# Minibinder interface with a Ruminococcus acyl carrier protein

The starting design was a 92-residue helical minibinder against an acyl carrier protein from Ruminococcus. All structures and binding effects here are computed estimates that only experiments could confirm.

Target sequence: MEKKLIDEKLRKILKDNTLMALCDENVKESSDLVEDLGLDSLTLVSFISDVEDELDIEFELDELSTDIIGKYGSLLELAENKINNKE

Starting design: MKKKESEEEAKAIKKLMRQLRIQAVFMAQEAEELGDDDAEEMVREIFEALKKRAEKRLEAKGIDNEAIIEALMKAAEEFFIKIWRKRRKKNQ

Predicted structure:
């Protein structure tokens, strides 16, 4: 699956989970999902669980770090790696 | 009808398990930065909110779920404690 398609899926999931309307322009690779995009902790958990469900992947315990999955670009790269390594 | 509800129940339970696993990891990371009393209070509040959310979701599907939710919440709490102790040992 191409990174661009994964990016589009993640942005849709993020938009579906937020309390505010997010524009694609507001979501950058350096964006912190909590501090920059305003997700509260329950919404962040919901978002990550929806990502796992939609992409049919499972993040490892070491990968479920707010340093990794809390930043959009890092999450996108991790998701791409998980999808491409399923086989 | 019962088969369809059972399939929807299993799907909802799987999603709850994903959420509880992820939440436990996040709380363990946050708890490292707190004193023990503050960490215990935070964990209690968050797990109670998750329990209420899970109950609401399953009730919306018409599923009798209390025993399953209690078992999942207990497993999540045990999982959190295990991760939290492991992370504290790494930081010592």
């Amino acid at each position: 699956m191409e990174k661009k398609l994964i990016d589009e899926k993640l942005r849709k999931i993020l938009k579906d989970n937020t309390l505010m309307a997010l524009c694609d322009e507001n979501v950058k690779e350096s964006s912190d999902l909590v501090e920059d995009l305003g997700l509260d902790s329950l919404t962040l958990v919901s978002f990550i669980s929806d990502v796992e469900d939609e992409l049919d992947i499972e993040f490892e315990l070491d990968e479920l770090s707010t340093d990794i999955i809390g930043k959009y670009g890092s999450l996108l790269e991790l998701a791409e790696n998980k999808i491409n390594n399923k086989e | 009808m019962k088969k369809k509800e059972s399939e929807e129940e299993a799907k909802a339970i799987k999603k709850l398990m994903r959420q509880l696993r992820i939440q436990a990891v996040f709380m363990a990371q946050e708890a490292e930065e707190l004193g023990d009393d503050d960490a215990e209070e935070m964990v209690r509040e968050i797990f109670e909110a998750l329990k209420k959310r899970a109950e609401k979701r399953l009730e919306a599907k018409g599923i009798d779920n209390e025993a399953i939710i209690e078992a999942l919440m207990k497993a999540a709490e045990e999982f959190f404690i295990k991760i939290w102790r492991k992370r504290r040992k790494k930081n010592q």

The binder sat mainly on its first helix. Lys15, Arg18 and Arg21 reached an acidic patch formed by the target's Asp50, Glu52, Asp53 and Glu58. Ile22, Gln23, Val25 and Phe26 covered a hydrophobic face that included the target's Leu44, Val45, Ile48, Leu64 and Ile69. Gln29 hydrogen bonded to the target's loop region, and Phe79, on the third helix, rested against the target's Leu61.

Mutations below are always in the binder. Each round built on the running best and was compared with it.

## The acidic patch and the hydrophobic face

Round 1 changed lysine 15 to phenylalanine and arginine 18 to lysine, and predicted binding was far worse than for the starting design. The original residues had formed salt bridges with the target's Asp50 and Glu52, respectively. The variant could not be placed reliably, but phenylalanine has no charge, and lysine offers fewer hydrogen bonds than arginine.

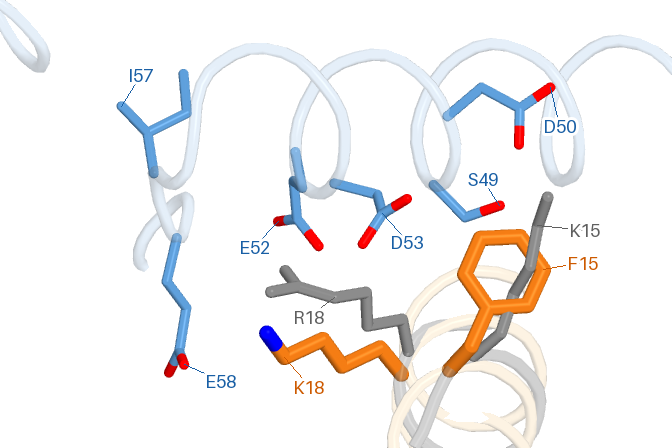
Lysine 15 to phenylalanine and arginine 18 to lysine, overlaid on the earlier pose near Asp50 and Glu52, with old side chains gray, new ones orange and target residues blue. Dashes in these pictures mark polar contacts in a single prediction; the text goes by what most predictions agree on, which may be fewer bonds.

In round 2, arginine 18 to methionine with alanine 49 to valine gave much poorer predicted binding and no dependable pose. Methionine could replace neither the salt bridge to the target's Glu52 nor the hydrogen bond to its Ile57 backbone. Ala49, on the second helix, had made no lasting contact.

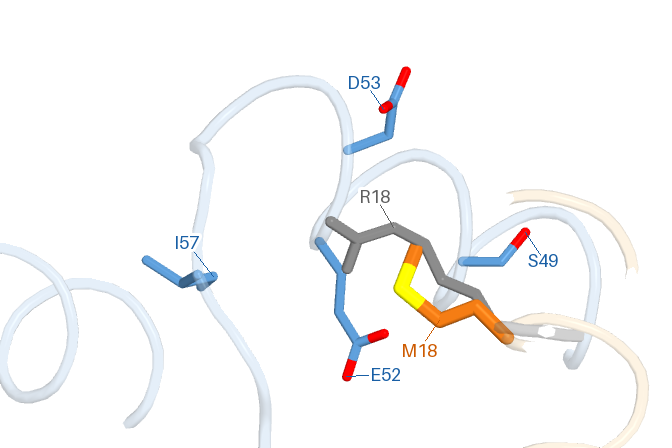
Arginine 18 to methionine, overlaid on the earlier pose near Glu52, Asp53 and Ile57.

After isoleucine 22 to asparagine and phenylalanine 26 to leucine in round 3, the modelled interface was plausibly less stable, and its geometry was uncertain. Ile22 had lain against the target's Val45, Ile48 and Ser49, and Phe26 against Leu44, Val45 and Ile69. Burying a polar amide on this face may have been costly.

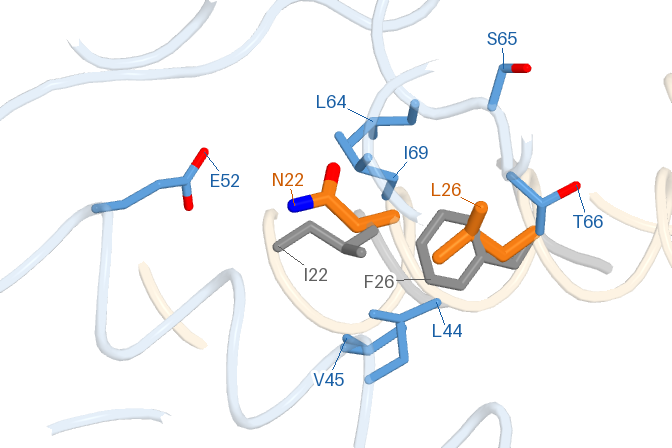
Isoleucine 22 to asparagine and phenylalanine 26 to leucine, with Leu44, Val45 and Ile69.

Round 4, valine 25 to leucine with leucine 50 to isoleucine, was predicted to be far worse than the running best. Val25 had met the target's Leu64, while Leu50 only grazed its Leu42. With no reliable pose, crowding by the longer side chain at 25 remained a guess.

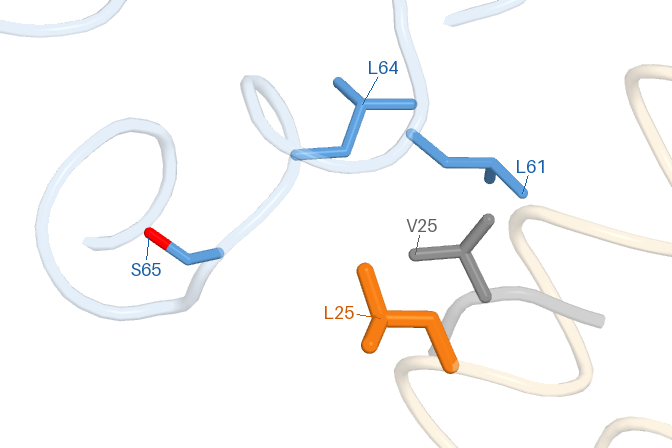
Valine 25 to leucine, with Leu61, Leu64 and Ser65.

Round 5's variant, isoleucine 22 to tyrosine with phenylalanine 79 to isoleucine, showed poorer predicted binding and no settled placement. Tyrosine may have been too bulky beside the target's Val45 and Ile48, or isoleucine too short to reach its Leu61.

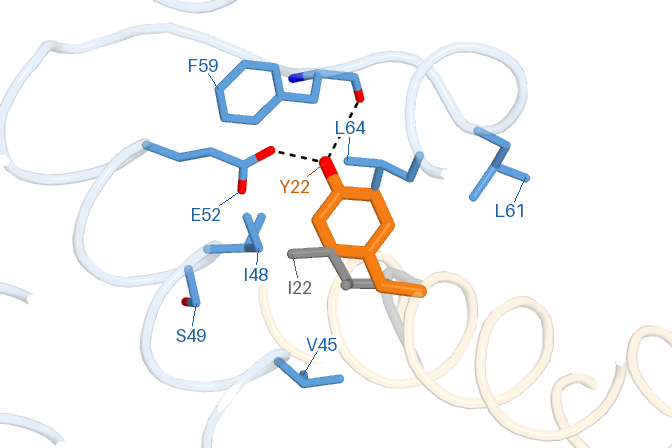
Isoleucine 22 to tyrosine, with Val45, Ile48 and Ser49.

Following glutamine 19 to aspartate and arginine 53 to lysine in round 6, the modelled interface was about as stable as before. Where Gln19 had made only glancing contact, Asp19 leaned on the target's Val45 and hydrogen bonded to Ser49. The binder's Lys15 also gained contacts, while position 53 stayed peripheral. Neither mutation was kept.

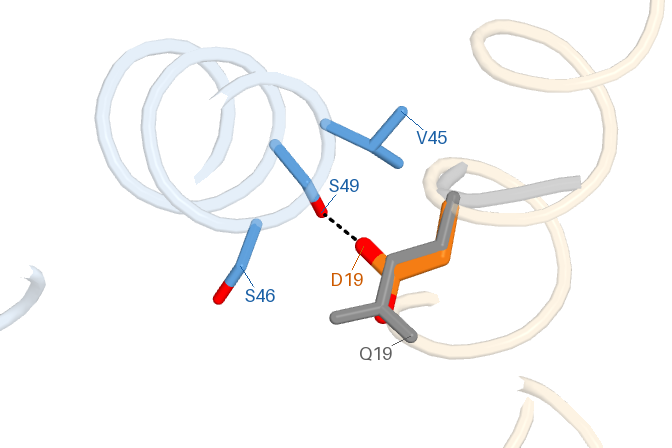
Glutamine 19 to aspartate, with Val45, Ser46 and Ser49.

Round 7 paired arginine 18 to valine with phenylalanine 26 to tyrosine, and the prediction was far worse, with no trustworthy pose. Valine could not form a salt bridge with the target's Glu52, and tyrosine added a hydroxyl to a ring that had sat among hydrophobic side chains. Either could have contributed.

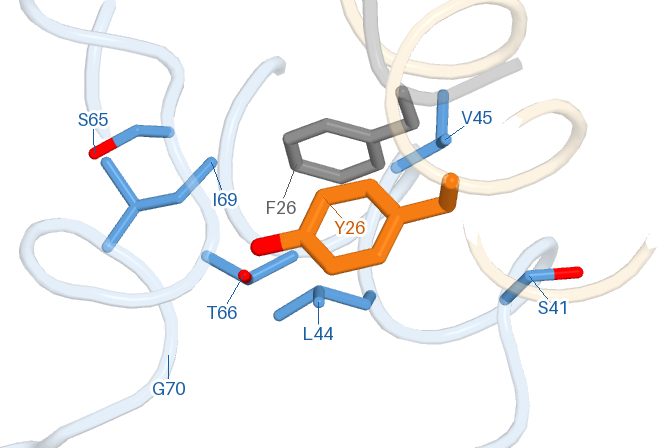
Phenylalanine 26 to tyrosine, with Leu44, Val45 and Ile69.

## Around the target's Leu42, Val45 and Ser46

In round 8, glutamine 19 to glutamate with alanine 76 to glycine showed better predicted binding and became the running best. Glu19 settled against the target's Val45, which Gln19 had only brushed. The binder's Lys15 gained a hydrogen bond to the target's Ser46, and Arg53 closed onto its Leu42. Position 76 had no stable contact either way, though an indirect effect was possible.

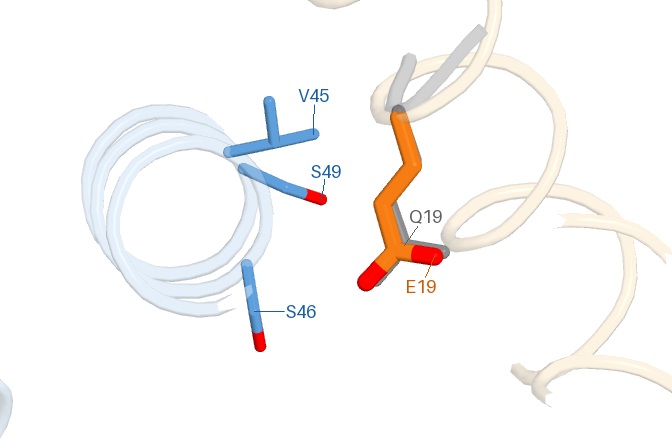
Glutamine 19 to glutamate, with Val45, Ser46 and Ser49.

After arginine 18 to glutamine and arginine 53 to tyrosine in round 9, the modelled interface was plausibly less stable. Gln18 hydrogen bonded to the target's Asp53 but lacked the salt bridge to Glu52, suggesting that polarity was no substitute for charge. Tyr53 also gave up the arginine's packing and backbone hydrogen bond at the target's Leu42.

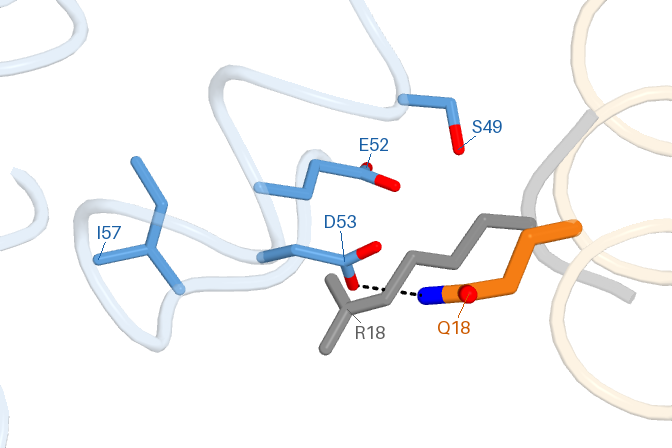
Arginine 18 to glutamine, with Ser49, Glu52 and Asp53.

Round 10, lysine 15 to tyrosine with arginine 53 to asparagine, was predicted to be far worse than the running best and could not be positioned reliably. Lys15 had bonded to the target's Ser46 and Asp50, and Arg53 to its Leu42 backbone. An uncharged ring probably suited Asp50 poorly, and asparagine may have been too short.

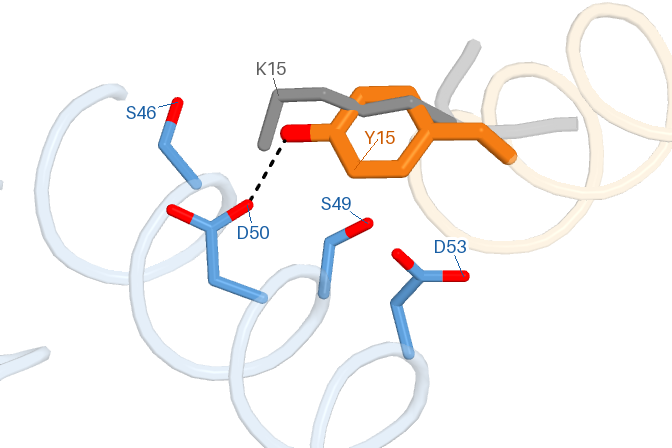
Lysine 15 to tyrosine, with Ser46 and Asp50.

Round 11's variant, glutamine 23 to isoleucine with glutamine 29 to glutamate, showed better predicted binding and was carried forward. Ile23 kept the contact with the target's Val45, using a nonpolar side chain that plausibly matched it better. Glu29 lost the hydrogen bond to the target's Leu64 backbone and only skimmed that loop. The binder's Lys15 gained a bond to the target's Ser46 backbone.

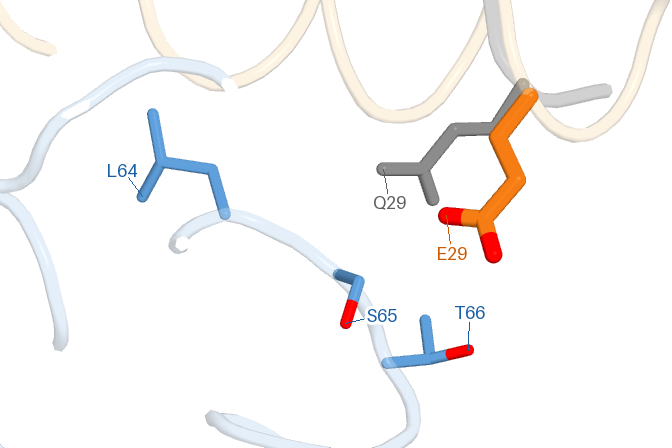
Glutamine 29 to glutamate, with Leu64, Ser65 and Thr66.

With isoleucine 23 to leucine and lysine 90 to alanine in round 12, the modelled interface was plausibly more stable, and both mutations were kept. Leucine, branching farther from the backbone, reached the target's Leu42 as well as Val45. That likely outweighed the loss of Lys15's new backbone bond. Position 90 made no lasting contact.

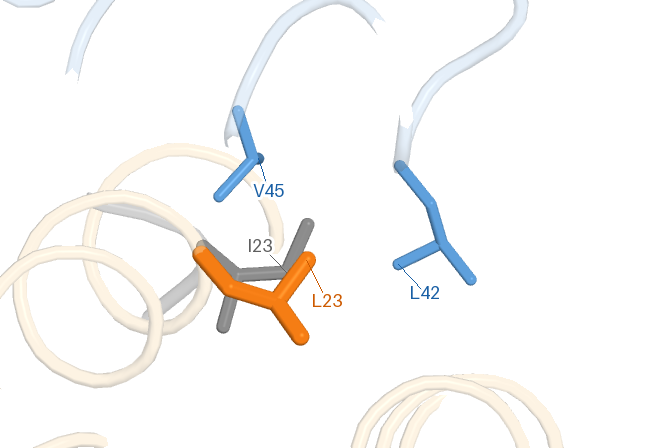
Isoleucine 23 to leucine, with Leu42 and Val45.

## The target's loop and its flanking helices

Round 13 changed arginine 18 to threonine and arginine 21 to asparagine, and the prediction was far worse, with no credible pose. Between them, the arginines had formed salt bridges to the target's Glu52, Asp53 and Glu58 and a hydrogen bond to its Phe59 backbone. Short, neutral replacements probably could not sustain that network.

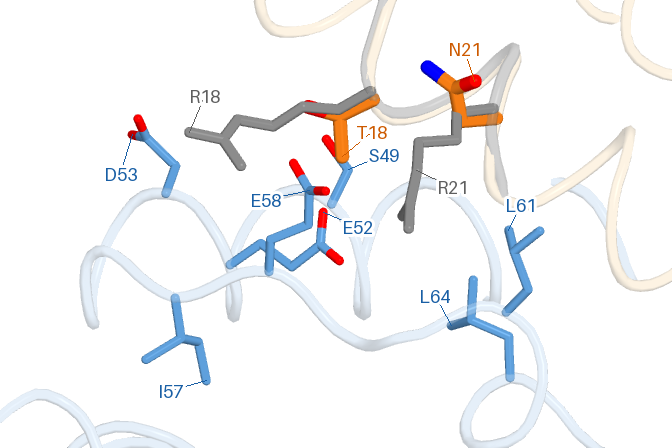
Arginine 18 to threonine and arginine 21 to asparagine, overlaid on the earlier pose near Glu52, Asp53 and Glu58.

In round 14, isoleucine 22 to valine with phenylalanine 26 to histidine showed poorer predicted binding. Val22 no longer reached the target's Ser49. The more polar His26 abandoned the target's Leu44, Val45, Leu64 and Ile69, and the binder's Leu23 came off Leu42. New hydrogen bonds from the binder's Glu19 backbone and Glu29 apparently did not compensate.

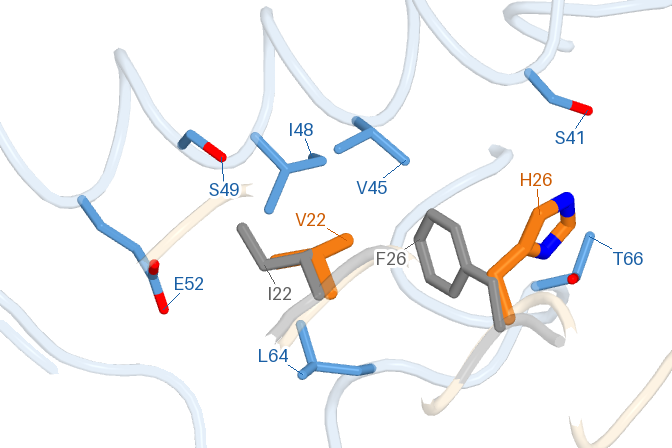
Isoleucine 22 to valine and phenylalanine 26 to histidine, with Val45, Ile48 and Ser49.

After glutamate 29 to alanine and alanine 49 to leucine in round 15, the modelled interface appeared much less stable. Ala29 lost a light touch on the target's loop, Leu49 pressed against the target's Leu42, and the binder's Ile22 slipped off the target's Leu64. These modest shifts did not explain so large a drop.

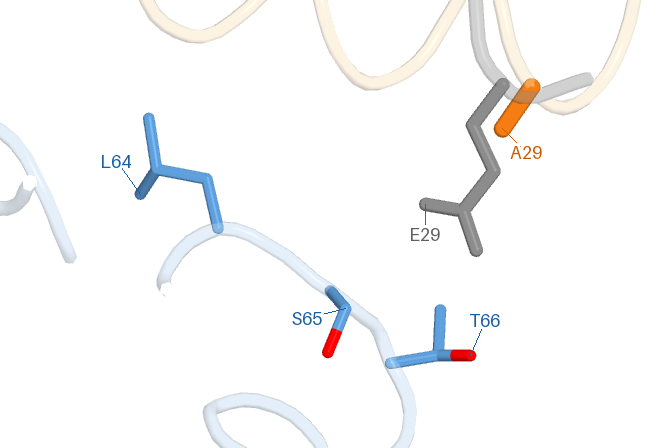
Glutamate 29 to alanine, with Leu64, Ser65 and Thr66.

Round 16, phenylalanine 26 to leucine with glutamate 77 to lysine, was predicted to be better and became the running best. Leu26 kept the target's Ile69, released Leu44, Val45 and Leu64, and joined the binder's Glu29 against the target's Ser65. Lys77 made no stable contact, but its charge may have suited this acidic target. Leu26 had also appeared in round 3, so Asn22 was the likelier problem there, although the background differed.

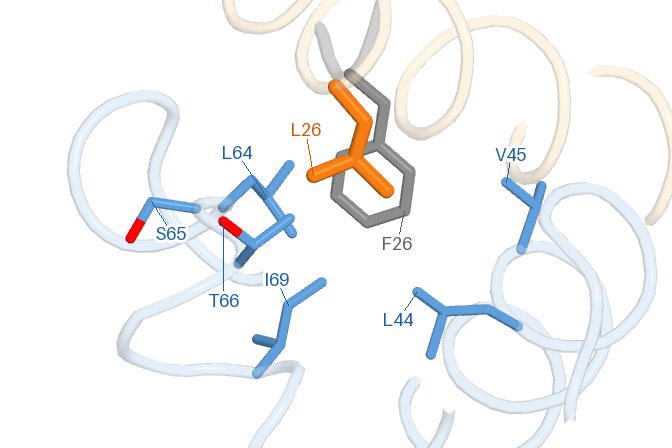
Phenylalanine 26 to leucine, with Leu44, Val45, Ser65 and Ile69.

Round 17's variant, glutamate 19 to aspartate with arginine 21 to methionine, showed much poorer predicted binding. Met21 touched the target's Leu61 but forfeited the bonds to Glu52, Glu58 and Phe59. Asp19 traded packing on the target's Val45 and Ser46 for a hydrogen bond to Ser49, and the binder's Lys15 lost its salt bridge. Since Asp19 had been tolerated in round 6, losing the arginine probably mattered more.

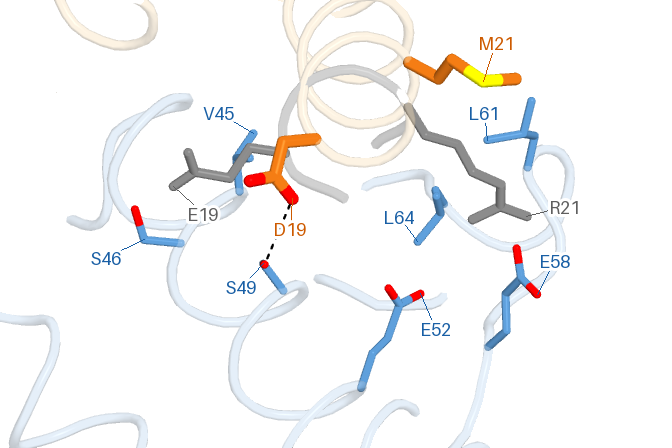
Glutamate 19 to aspartate and arginine 21 to methionine, with Ser49, Glu52, Glu58 and Leu61.

## The binder's second and third helices

Following isoleucine 46 to glutamate and aspartate 64 to serine in round 18, the modelled interface was plausibly as stable as before, and the running best stood. Position 46 exchanged packing on the target's Leu42 for a hydrogen bond to Ser41, perhaps an even trade. Position 64, in a binder loop, had no lasting contact.

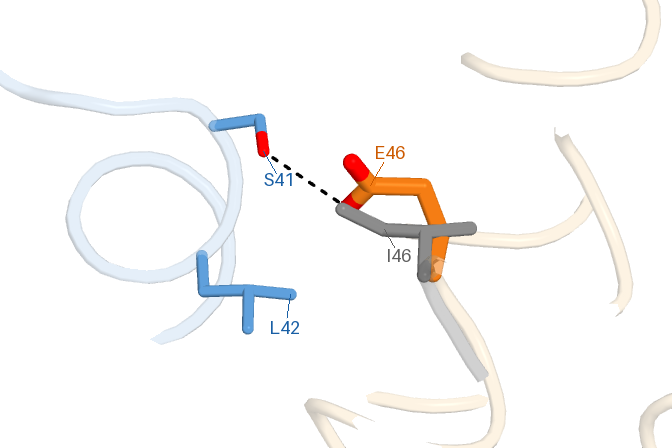
Isoleucine 46 to glutamate, with Ser41 and Leu42.

Round 19, isoleucine 83 to leucine with lysine 86 to glutamate, was predicted to be roughly equivalent and was not kept. Neither original residue had engaged the target steadily, and Leu83 only grazed its Leu61, probably too little to matter.

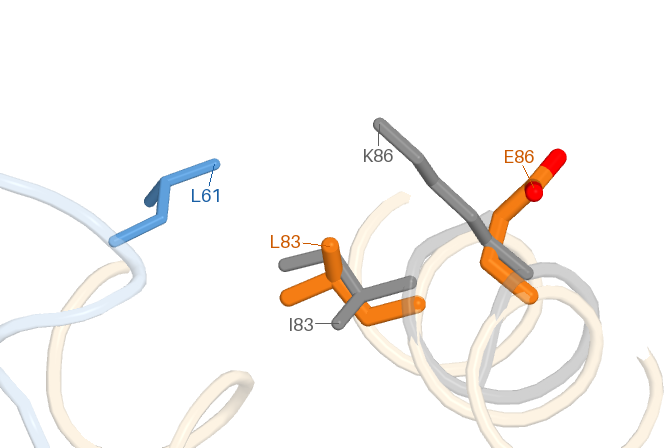
Isoleucine 83 to leucine and lysine 86 to glutamate, with Leu61.

## The design and the target's preferences

The overall best came from round 16 and carried Glu19, Leu23, Leu26, Glu29, Gly76, Lys77 and Ala90. It was predicted to bind far better than the starting design, with a confidently modelled interface.

Final design: MKKKESEEEAKAIKKLMRELRILAVLMAEEAEELGDDDAEEMVREIFEALKKRAEKRLEAKGIDNEAIIEALMKAGKEFFIKIWRKRRKANQ

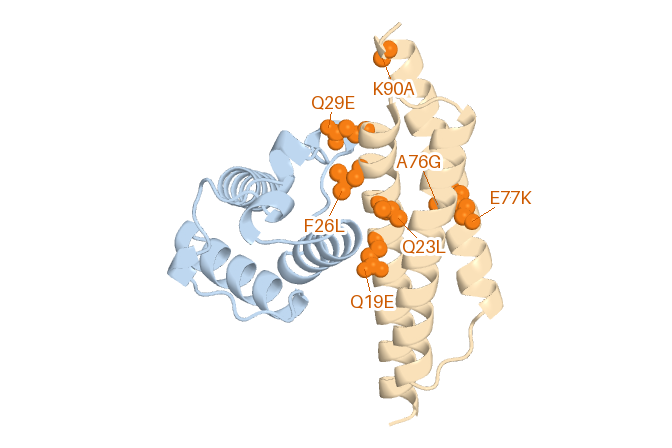
The final complex, with the target pale blue, the binder pale orange and side chains that differ from the start as orange spheres.

Because mutations came in pairs, preferences at single positions remained inferences. The predictions favored long, positive side chains facing the target's acidic patch: Lys15 at Asp50, Arg18 at Asp53, and Arg21 at Glu52 and Glu58. Every variant that replaced one of them fared worse, including the one with lysine at 18.

On the hydrophobic face, they favored moderately sized aliphatic residues: Ile22 over the target's Val45, Ile48 and Leu64, Leu23 across Leu42 and Val45, Val25 on Leu64, and Leu26 on Ile69. Around these, the binder's Glu19 lay against the target's Val45 and Ser46, Glu29 against Ser65 and Thr66, Ile46 and Arg53 against Leu42, and Phe79 against Leu61.

The predictions argued against removing those positive charges, placing polar residues at 22 or 26, and adding bulk at 22 or 25. Extra contacts at the rim did not by themselves improve predicted binding.